# Substitutions in a nanobody against a Hikeshi-like domain-containing protein

The target, a Hikeshi-like domain-containing protein from Sordariales, was represented by this sequence: MVMYGYLLVYHERRSVPAHWAFFVTDEENGQSGRVYHAVGSPFTGYQVEVKPSYSLANTRRRYSIIFLGQIADSWRDQLSGYANNVAAPGISPSPLDPFAGQNCQNWLEAFIQKLVSEGILDSSALDTLSEAPKV

The starting binder was a nanobody: EVQLVESGGGTVQPGGSLRLSCEVSGTISRILAMGWDRQAPGKQRELVATIFSDGKIEYADSVKGRFAISRDKDKNTVYLEMNNLKPEDTAVYYCDVWREDEDEFGWSHSWGQGTQVTVSS

Computed backbone of the complex, before any changes:
């Protein structure tokens, strides 16, 4: 049995980067699942957050959903451990410039890279991530 | 949603002084920084003065020693005292706020509609 991994791109106002999250469902095109992302700001730094039960119906934000790959069901209980071992970005040296420094997208890239290196996601997920909207 | 209302602009002769105020109201989550930027006709918008939630203050070099930013935390109000004004200070001045996002994650940057400052000989 497999789970389905997606990139969620939450579109913000035009002057700031989009928020990225990893969304994992039990059904193809599922509307509910788990979310893995880094939350915070350039002013405070970021922390890893795992939402074990999230519905796409609960947001009023505009978002895009981009398929990243299938994940064998045997990895279900280990994904949080991998997420929490990827360091979240600290406080930006230039917080008034939202495109300077590292943000939630850099964390998401590192997390997906870790999953690929462990054989959990196919390397095509990295190509998909490189082409995803940053705003 | 937040609202920013700037006031205190006007016309003044060189060497004069003005005090700008900005009141932030609405559903206000934690404020990360407040400040002022300005845009003169035909020029790029530039940061003037910023006060961060930890009290750190930054000024543009062109206004150092002449402008003073302060904040009233109880009223979510930021002030810009402008002294020894010069013709090159003529611009629309915008109040800025950076705050945590109310939508569970992230942050936002908002600004007002601006107040005109004119320094004319």
């Amino acid at each position: 049995m497999v789970m389905y991994g997606y990139l969620l791109v939450y579109h913000e106002r035009r002057s700031v980067p989009a928020h990225w999250a990893f969304f994992v469902t039990d059904e193809e095109n599922g509307q509910s699942g788990r979310v893995y992302h880094a939350v915070g700001s350039p002013f405070t730094g970021y922390q890893v957050e795992v939402k074990p039960s999230y519905s796409l119906a609960n947001t009023r934000r505009r978002y895009s959903i981009i398929f990243l790959g299938q994940i064998a069901d045997s990895w279900r209980d280990q994904l949080s451990g991998y997420a929490n071992n990827v360091a979240a970005p600290g406080i930006s040296p230039s917080p008034l410039d939202p495109f300077a420094g590292q943000n939630c997208q850099n964390w998401l890239e590192a997390f997906i890279q870790k999953l690929v290196s462990e054989g959990i996601l196919d390397s095509s997920a990295l190509d998909t991530l490189s082409e995803a909207p940053k705003v | 949603e937040v609202q920013l209302v700037e006031s205190g602009g006007g016309t003044v002769q060189p060497g004069g002084s003005l005090r700008l105020s900005c009141e932030v109201s609405g559903t206000i989550s934690r404020i990360l920084a407040m400040g002022w930027d300005r845009q003169a006709p035909g020029k790029q918008r530039e940061l003037v003065a910023t006060i961060f939630s930890d009290g750190k203050i930054e000024y543009a070099d062109s206004v150092k020693g002449r402008f003073a930013i302060s904040r009233d935390k109880d009223k979510n109000t930021v002030y810009l005292e402008m002294n020894n004004l010069k013709p090159e200070d003529t611009a629309v001045y915008y109040c800025d706020v950076w705050r945590e996002d109310e939508d569970e994650f992230g942050w936002s940057h908002s600004w007002g509609q601006g107040t005109q400052v004119t320094v004319s000989s």

The site comprised target strands bearing Tyr10, His19, His37 and Val39, and loops bearing Glu12, Val16, Phe43, Arg61 and Leu96. The nanobody met it mainly through CDR3, with contributions from CDR1, CDR2 and the framework. Numbering is sequential along each chain and follows no antibody scheme. All structures and binding outcomes were computed, not measured.

## 1. Serine 108 to glycine

Changing serine 108 to glycine in CDR3 gave a better predicted binder, and the substitution was kept. Neither residue made steady contact with the target, so direct contacts did not explain the gain; glycine may have eased the loop's conformation.

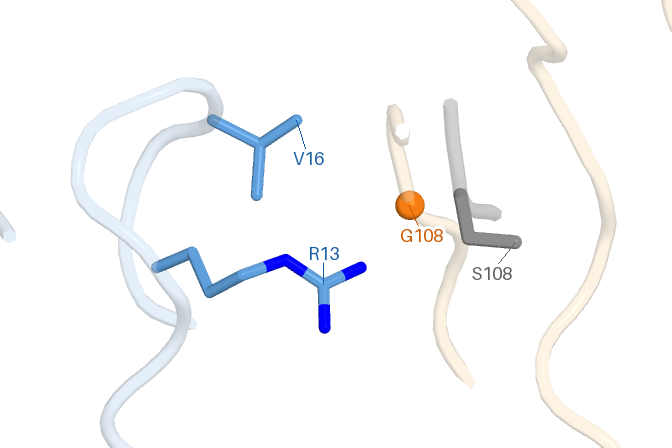
Serine 108 to glycine near target Arg13 and Val16, with the old side chain gray, the new residue orange and the target blue. Here and below, any dashes link polar atoms that lie close in one sampled model; the text follows the consensus of the predictions, so the two can differ.

## 2. Substitutions at 101, 105 and 110

A CDR3 mutant combining aspartate 101 to asparagine, phenylalanine 105 to serine and serine 110 to tryptophan scored below the best design so far. Asn101 replaced repulsion from target Glu12 with a hydrogen bond but lost a salt bridge to target Arg61, while Trp110 reached target Arg13. Phe105 had rested against target Tyr10, His19, His37, Val39 and Arg61; of these, serine packed only against Val39. Losing the ring was a plausible, though unisolated, cause.

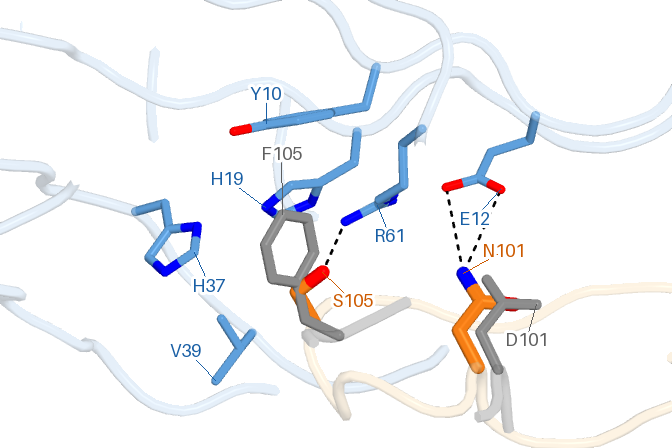
Phenylalanine 105 to serine and aspartate 101 to asparagine, with target Tyr10, Glu12, His19 and Arg61.

## 3. Alanine 33 to serine

With alanine 33 changed to serine in CDR1, the nanobody was expected to be a far weaker binder. Alanine had lain against target Phe43, and the mutant could not be placed reliably. A hydroxyl probably suited this nonpolar contact poorly.

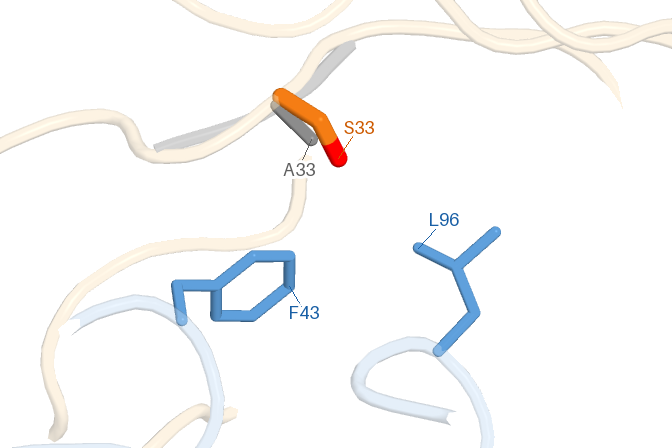
Alanine 33 to serine, overlaid on the earlier pose, with target Phe43 and Leu96.

## 4. Substitutions at 103, 106 and 110

Aspartate 103 to glutamate, glycine 106 to proline and serine 110 to threonine together scored far below the best design so far. Asp103 had grazed target residues 59 to 61, Gly106 had brushed target Gly40 and Arg61, and Ser110 had lacked a steady partner. No dependable complex emerged, perhaps because proline restricted the CDR3 backbone.

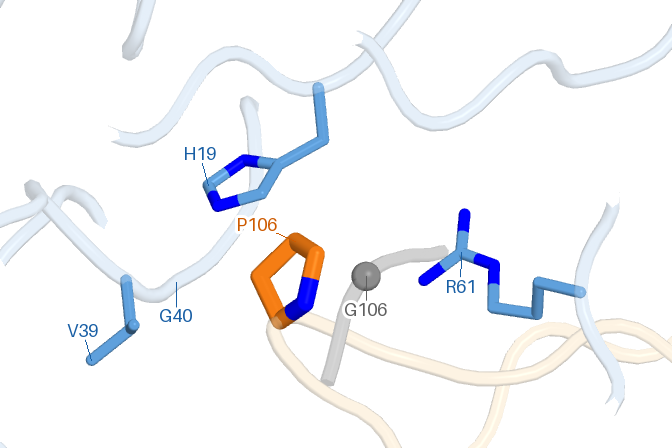
Glycine 106 to proline, with target His19, Val39, Gly40 and Arg61.

## 5. Substitutions at 101, 104 and 107

Combining aspartate 101 to tyrosine, glutamate 104 to glycine and tryptophan 107 to tyrosine produced a better predicted binder, and all three were carried forward. Tyr101 hydrogen-bonded to target Glu12, where aspartate had presented a like charge, and exchanged the salt bridge with target Arg61 for packing. Position 104 touched the target only lightly before and after. Tyr107 retained target Val16, Ser41 and Pro42 but gave up Phe43 and Pro98.

Elsewhere in the binder, Trp98 picked up target Pro98, Arg99 formed a salt bridge with target Glu12, and Phe105 traded target Val39 for Val35. Relief of charge repulsion may have contributed, although the gain belonged to the combination.

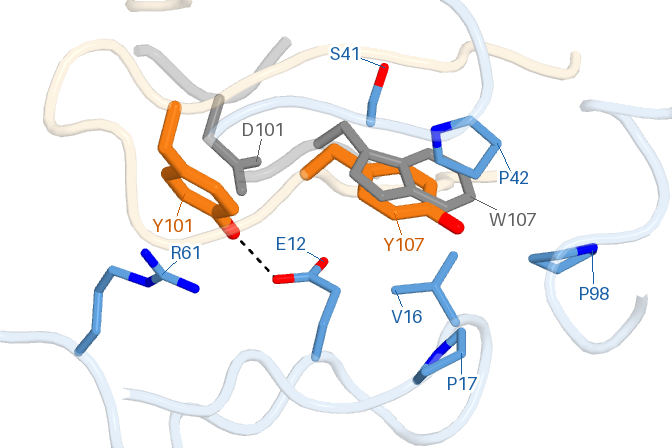
Tryptophan 107 to tyrosine and aspartate 101 to tyrosine, with target Glu12, Val16, Pro42 and Arg61.

## 6. Substitutions at 106, 107 and 110

The mutant carrying glycine 106 to asparagine, tyrosine 107 to serine and serine 110 to tryptophan was a much poorer predicted binder. Asn106 engaged target His19 and Arg61, and Trp110 leaned on target Arg13, but Ser107 lost the tyrosine's packing. The nanobody shifted, pulling its Leu32, Ala33 and Phe52 off target Phe43 and making new framework contacts, which apparently did not compensate.

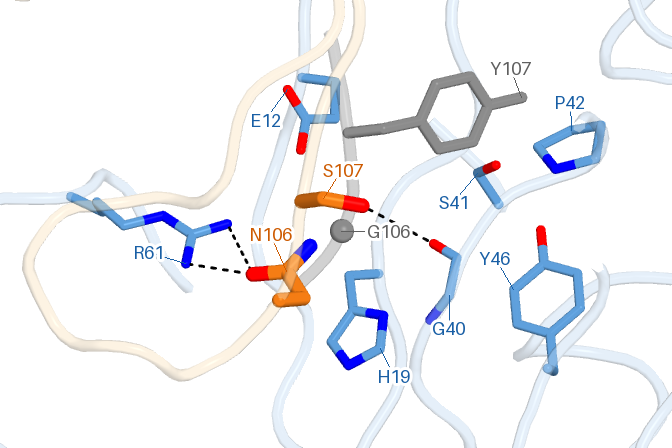
Tyrosine 107 to serine and glycine 106 to asparagine, with target His19, Gly40, Pro42 and Arg61.

## 7. Tyrosine 107 to proline

Changing tyrosine 107 to proline was expected to give a far weaker binder. The ring had covered target Val16, Ser41 and Pro42, and the mutant had no reliable binding mode. Lost surface, a constrained backbone or both could have been responsible.

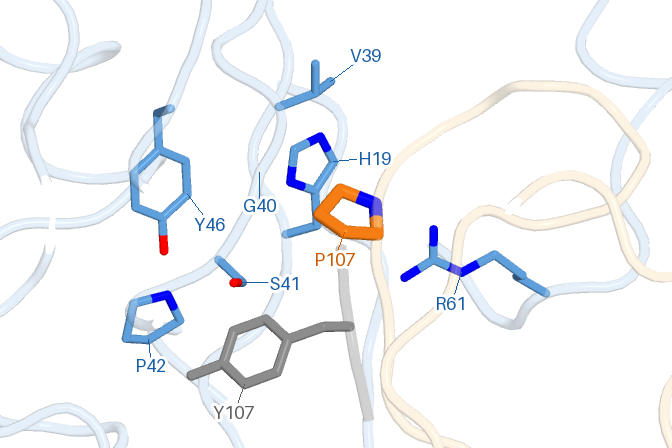
Tyrosine 107 to proline, with target Gly40, Ser41, Pro42 and Tyr46.

## 8. Tyrosine 101 to glycine

The tyrosine 101 to glycine mutant scored below the best design so far. Glycine lost the hydrogen bond and packing with target Glu12 and only skimmed target Arg61, which also lost its salt bridge to binder Asp103. Since glycine is also uncharged, tyrosine seemed to offer more than the removal of an acid.

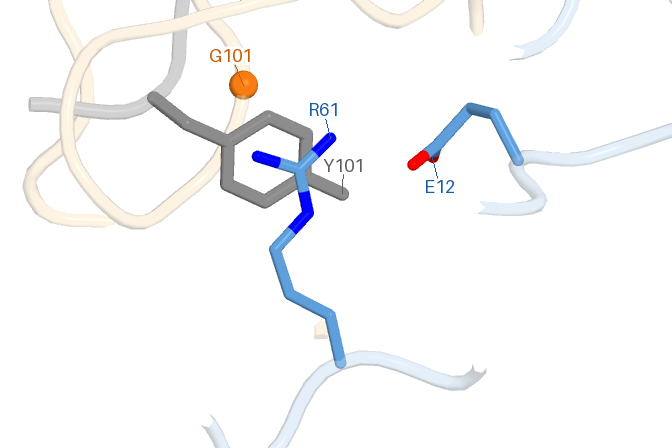
Tyrosine 101 to glycine, with target Glu12 and Arg61.

## 9. Substitutions at 98, 105 and 108

Together, tryptophan 98 to serine, phenylalanine 105 to glutamine and glycine 108 to arginine made a far poorer predicted binder, whose placement was uncertain. Trp98 had contacted target Phe43, Leu96 and Pro98, and Phe105 had nestled among target Tyr10, His19, Val35, His37, Lys51 and Tyr54. Gly108 had merely brushed target Glu12. Removing both aromatic groups was probably costly, though the bulky arginine may also have mattered.

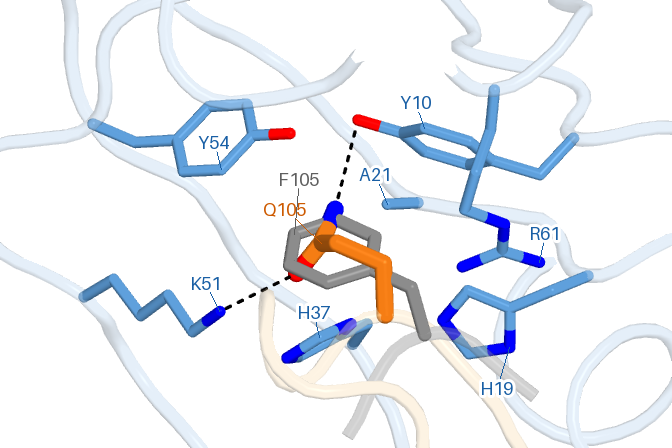
Phenylalanine 105 to glutamine, with target Tyr10, His19, His37, Lys51 and Tyr54.

## 10. Glycine 106 to glutamate

On changing glycine 106 to glutamate, the design scored far below its parent. Glycine had lightly touched target His19, and no convincing complex was obtained with glutamate. There may have been too little room for a long, charged side chain.

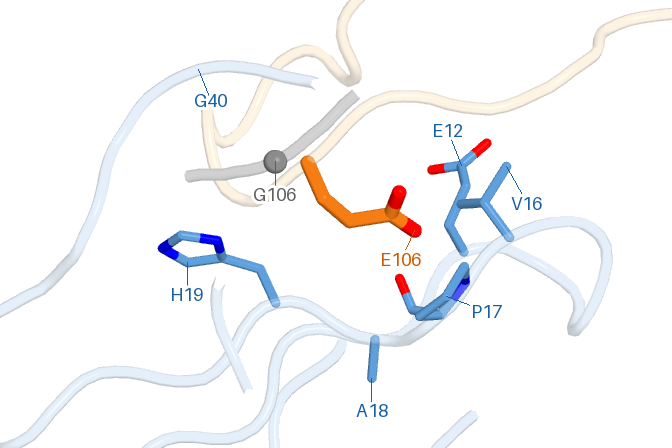
Glycine 106 to glutamate, overlaid on the earlier pose, with target Glu12, Pro17 and His19.

## 11. Tyrosine 107 to serine

Tyrosine 107 to serine, now tested alone, yielded a much poorer predicted binder that could not be positioned with confidence. Because serine lacks proline's backbone constraint, the two results together suggested a need for the ring against target Val16, Ser41 and Pro42.

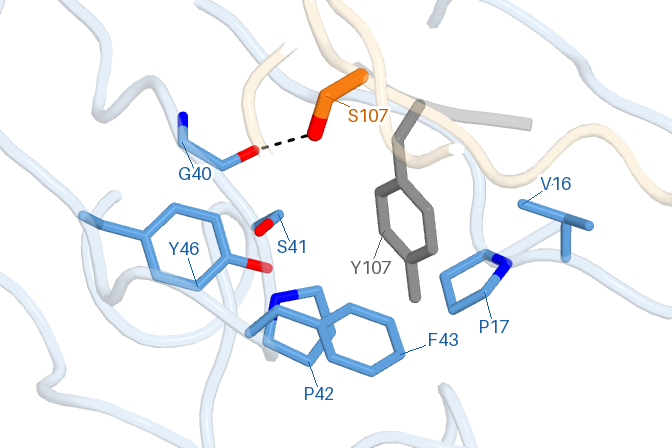
Tyrosine 107 to serine, with target Val16, Ser41, Pro42 and Phe43.

## 12. Glycine 106 to asparagine

By itself, glycine 106 to asparagine was expected to make a weaker binder. Asparagine packed more fully against target His19 and hydrogen-bonded to the backbone of target Pro17. However, binder Arg99, Phe105 and His109 lost their respective contacts with target Glu12, Val35 and Ser15. As with proline and glutamate, replacing glycine may have disturbed the loop's fit.

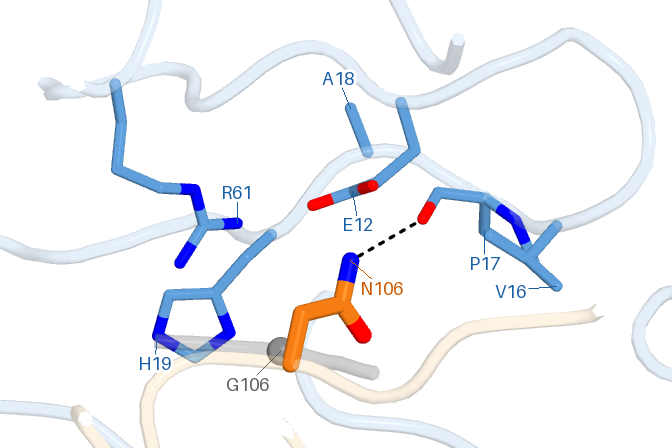
Glycine 106 to asparagine, with target Glu12, Pro17 and His19.

## 13. Glycine 104 to threonine

Changing glycine 104 to threonine gave a poorer predicted binder. Glycine had grazed target His19, His37 and Val39, whereas threonine found no steady partner. Binder Arg99 and Phe105 again parted from target Glu12 and Val35, suggesting that the branched side chain altered the loop's shape.

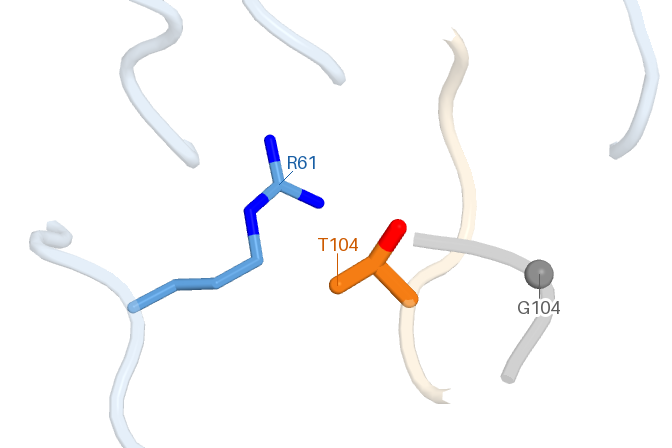
Glycine 104 to threonine near target Arg61, with the old binder overlaid on the new pose.

## 14. Arginine 30 to tyrosine

In CDR1, arginine 30 to tyrosine scored far below the best design so far and left the binding mode unresolved. Arg30 had made no steady contact with the target, so the contacts offered no explanation.

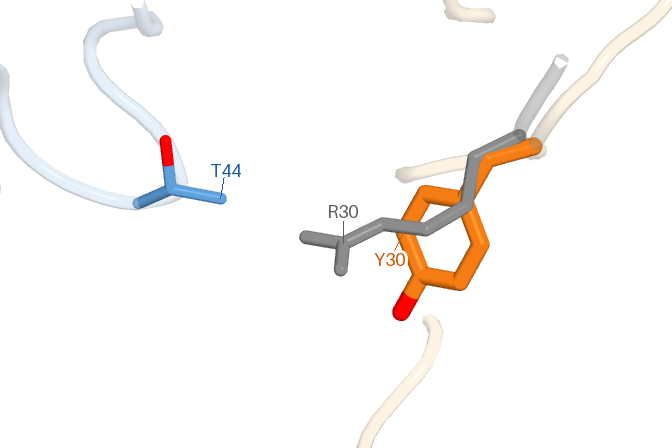
Arginine 30 to tyrosine, overlaid on the earlier pose, near target Thr44.

## 15. Glutamate 100 to phenylalanine

With glutamate 100 changed to phenylalanine in CDR3, the nanobody was expected to be a stronger binder, and it became the best design so far. Glutamate had lacked a steady partner, but the ring lay across target Gly40, Ser41 and Thr44, small residues that leave room for a flat side chain. This packing apparently outweighed the loss of the salt bridge between binder Arg99 and target Glu12.

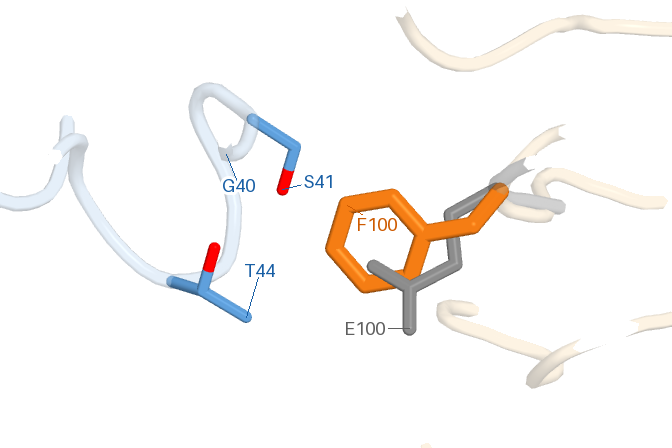
Glutamate 100 to phenylalanine, with target Gly40, Ser41 and Thr44.

## 16. Substitutions at 54, 57 and 109

Aspartate 54 to asparagine, isoleucine 57 to alanine and histidine 109 to arginine together scored about level with the best design so far and were not kept. Neither CDR2 position, 54 or 57, steadily engaged the target before or after. In CDR3, both histidine and arginine only skimmed target Glu12, Ser15 and Val16.

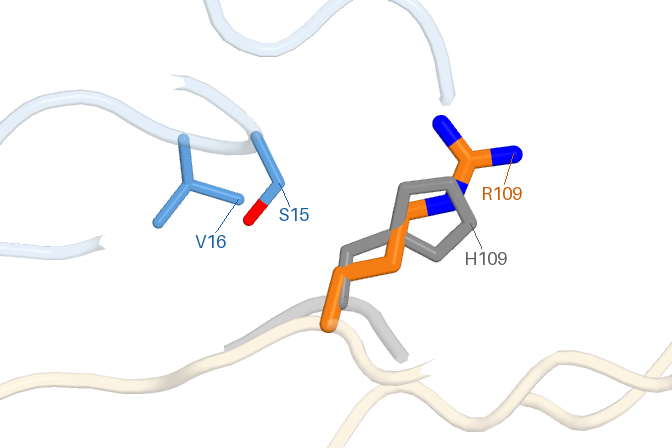
Histidine 109 to arginine in the triple mutant, with target Ser15 and Val16.

## 17. Histidine 109 to arginine

Histidine 109 to arginine alone gave a comparable predicted binder and was likewise set aside. The same light contacts persisted, and arginine formed no salt bridge with target Glu12 despite its opposite charge.

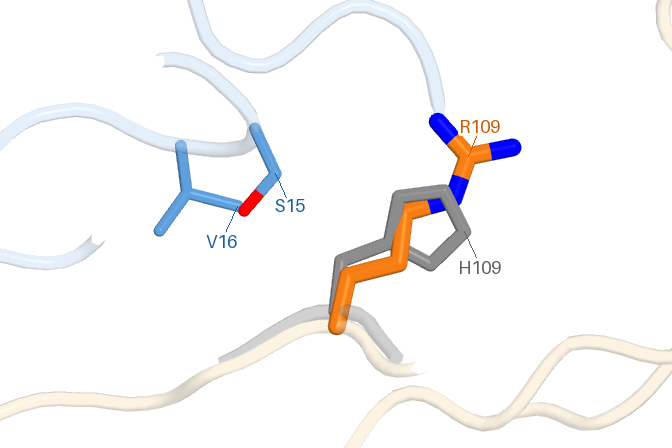
Histidine 109 to arginine alone, with target Ser15 and Val16.

## The final design and the target's preferences

Mutant 15 was the best overall and a far better predicted binder than the starting nanobody. It carried glutamate 100 to phenylalanine, aspartate 101 to tyrosine, glutamate 104 to glycine, tryptophan 107 to tyrosine and serine 108 to glycine.

Its sequence was: EVQLVESGGGTVQPGGSLRLSCEVSGTISRILAMGWDRQAPGKQRELVATIFSDGKIEYADSVKGRFAISRDKDKNTVYLEMNNLKPEDTAVYYCDVWRFYEDGFGYGHSWGQGTQVTVSS

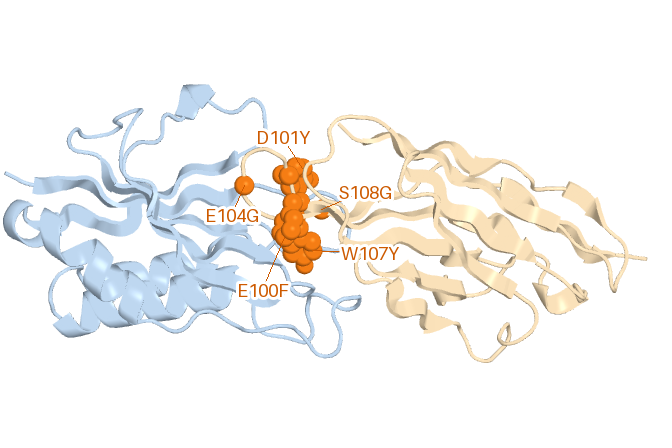
The final complex, with the target pale blue, the binder pale orange and side chains that differ from the start as orange spheres.

The predictions favored an aromatic CDR3: Phe105 against the target strands around His19 and His37, Tyr107 against target Val16 and Pro42, Phe100 over target Gly40 and Ser41, and Tyr101 offering a ring and a hydrogen bond between target Arg61 and Glu12. Binder Asp103 supplied a negative charge to target Arg61, while the binder's largely nonpolar Leu32, Ala33, Thr50, Phe52 and Trp98 covered target Phe43 and Leu96.

Glycine was preferred at binder positions 104, 106 and 108, probably because it let the loop seat its rings. The predictions argued against removing those rings, adding a side chain at 106, or introducing threonine at 104, serine at 33 or tyrosine at 30.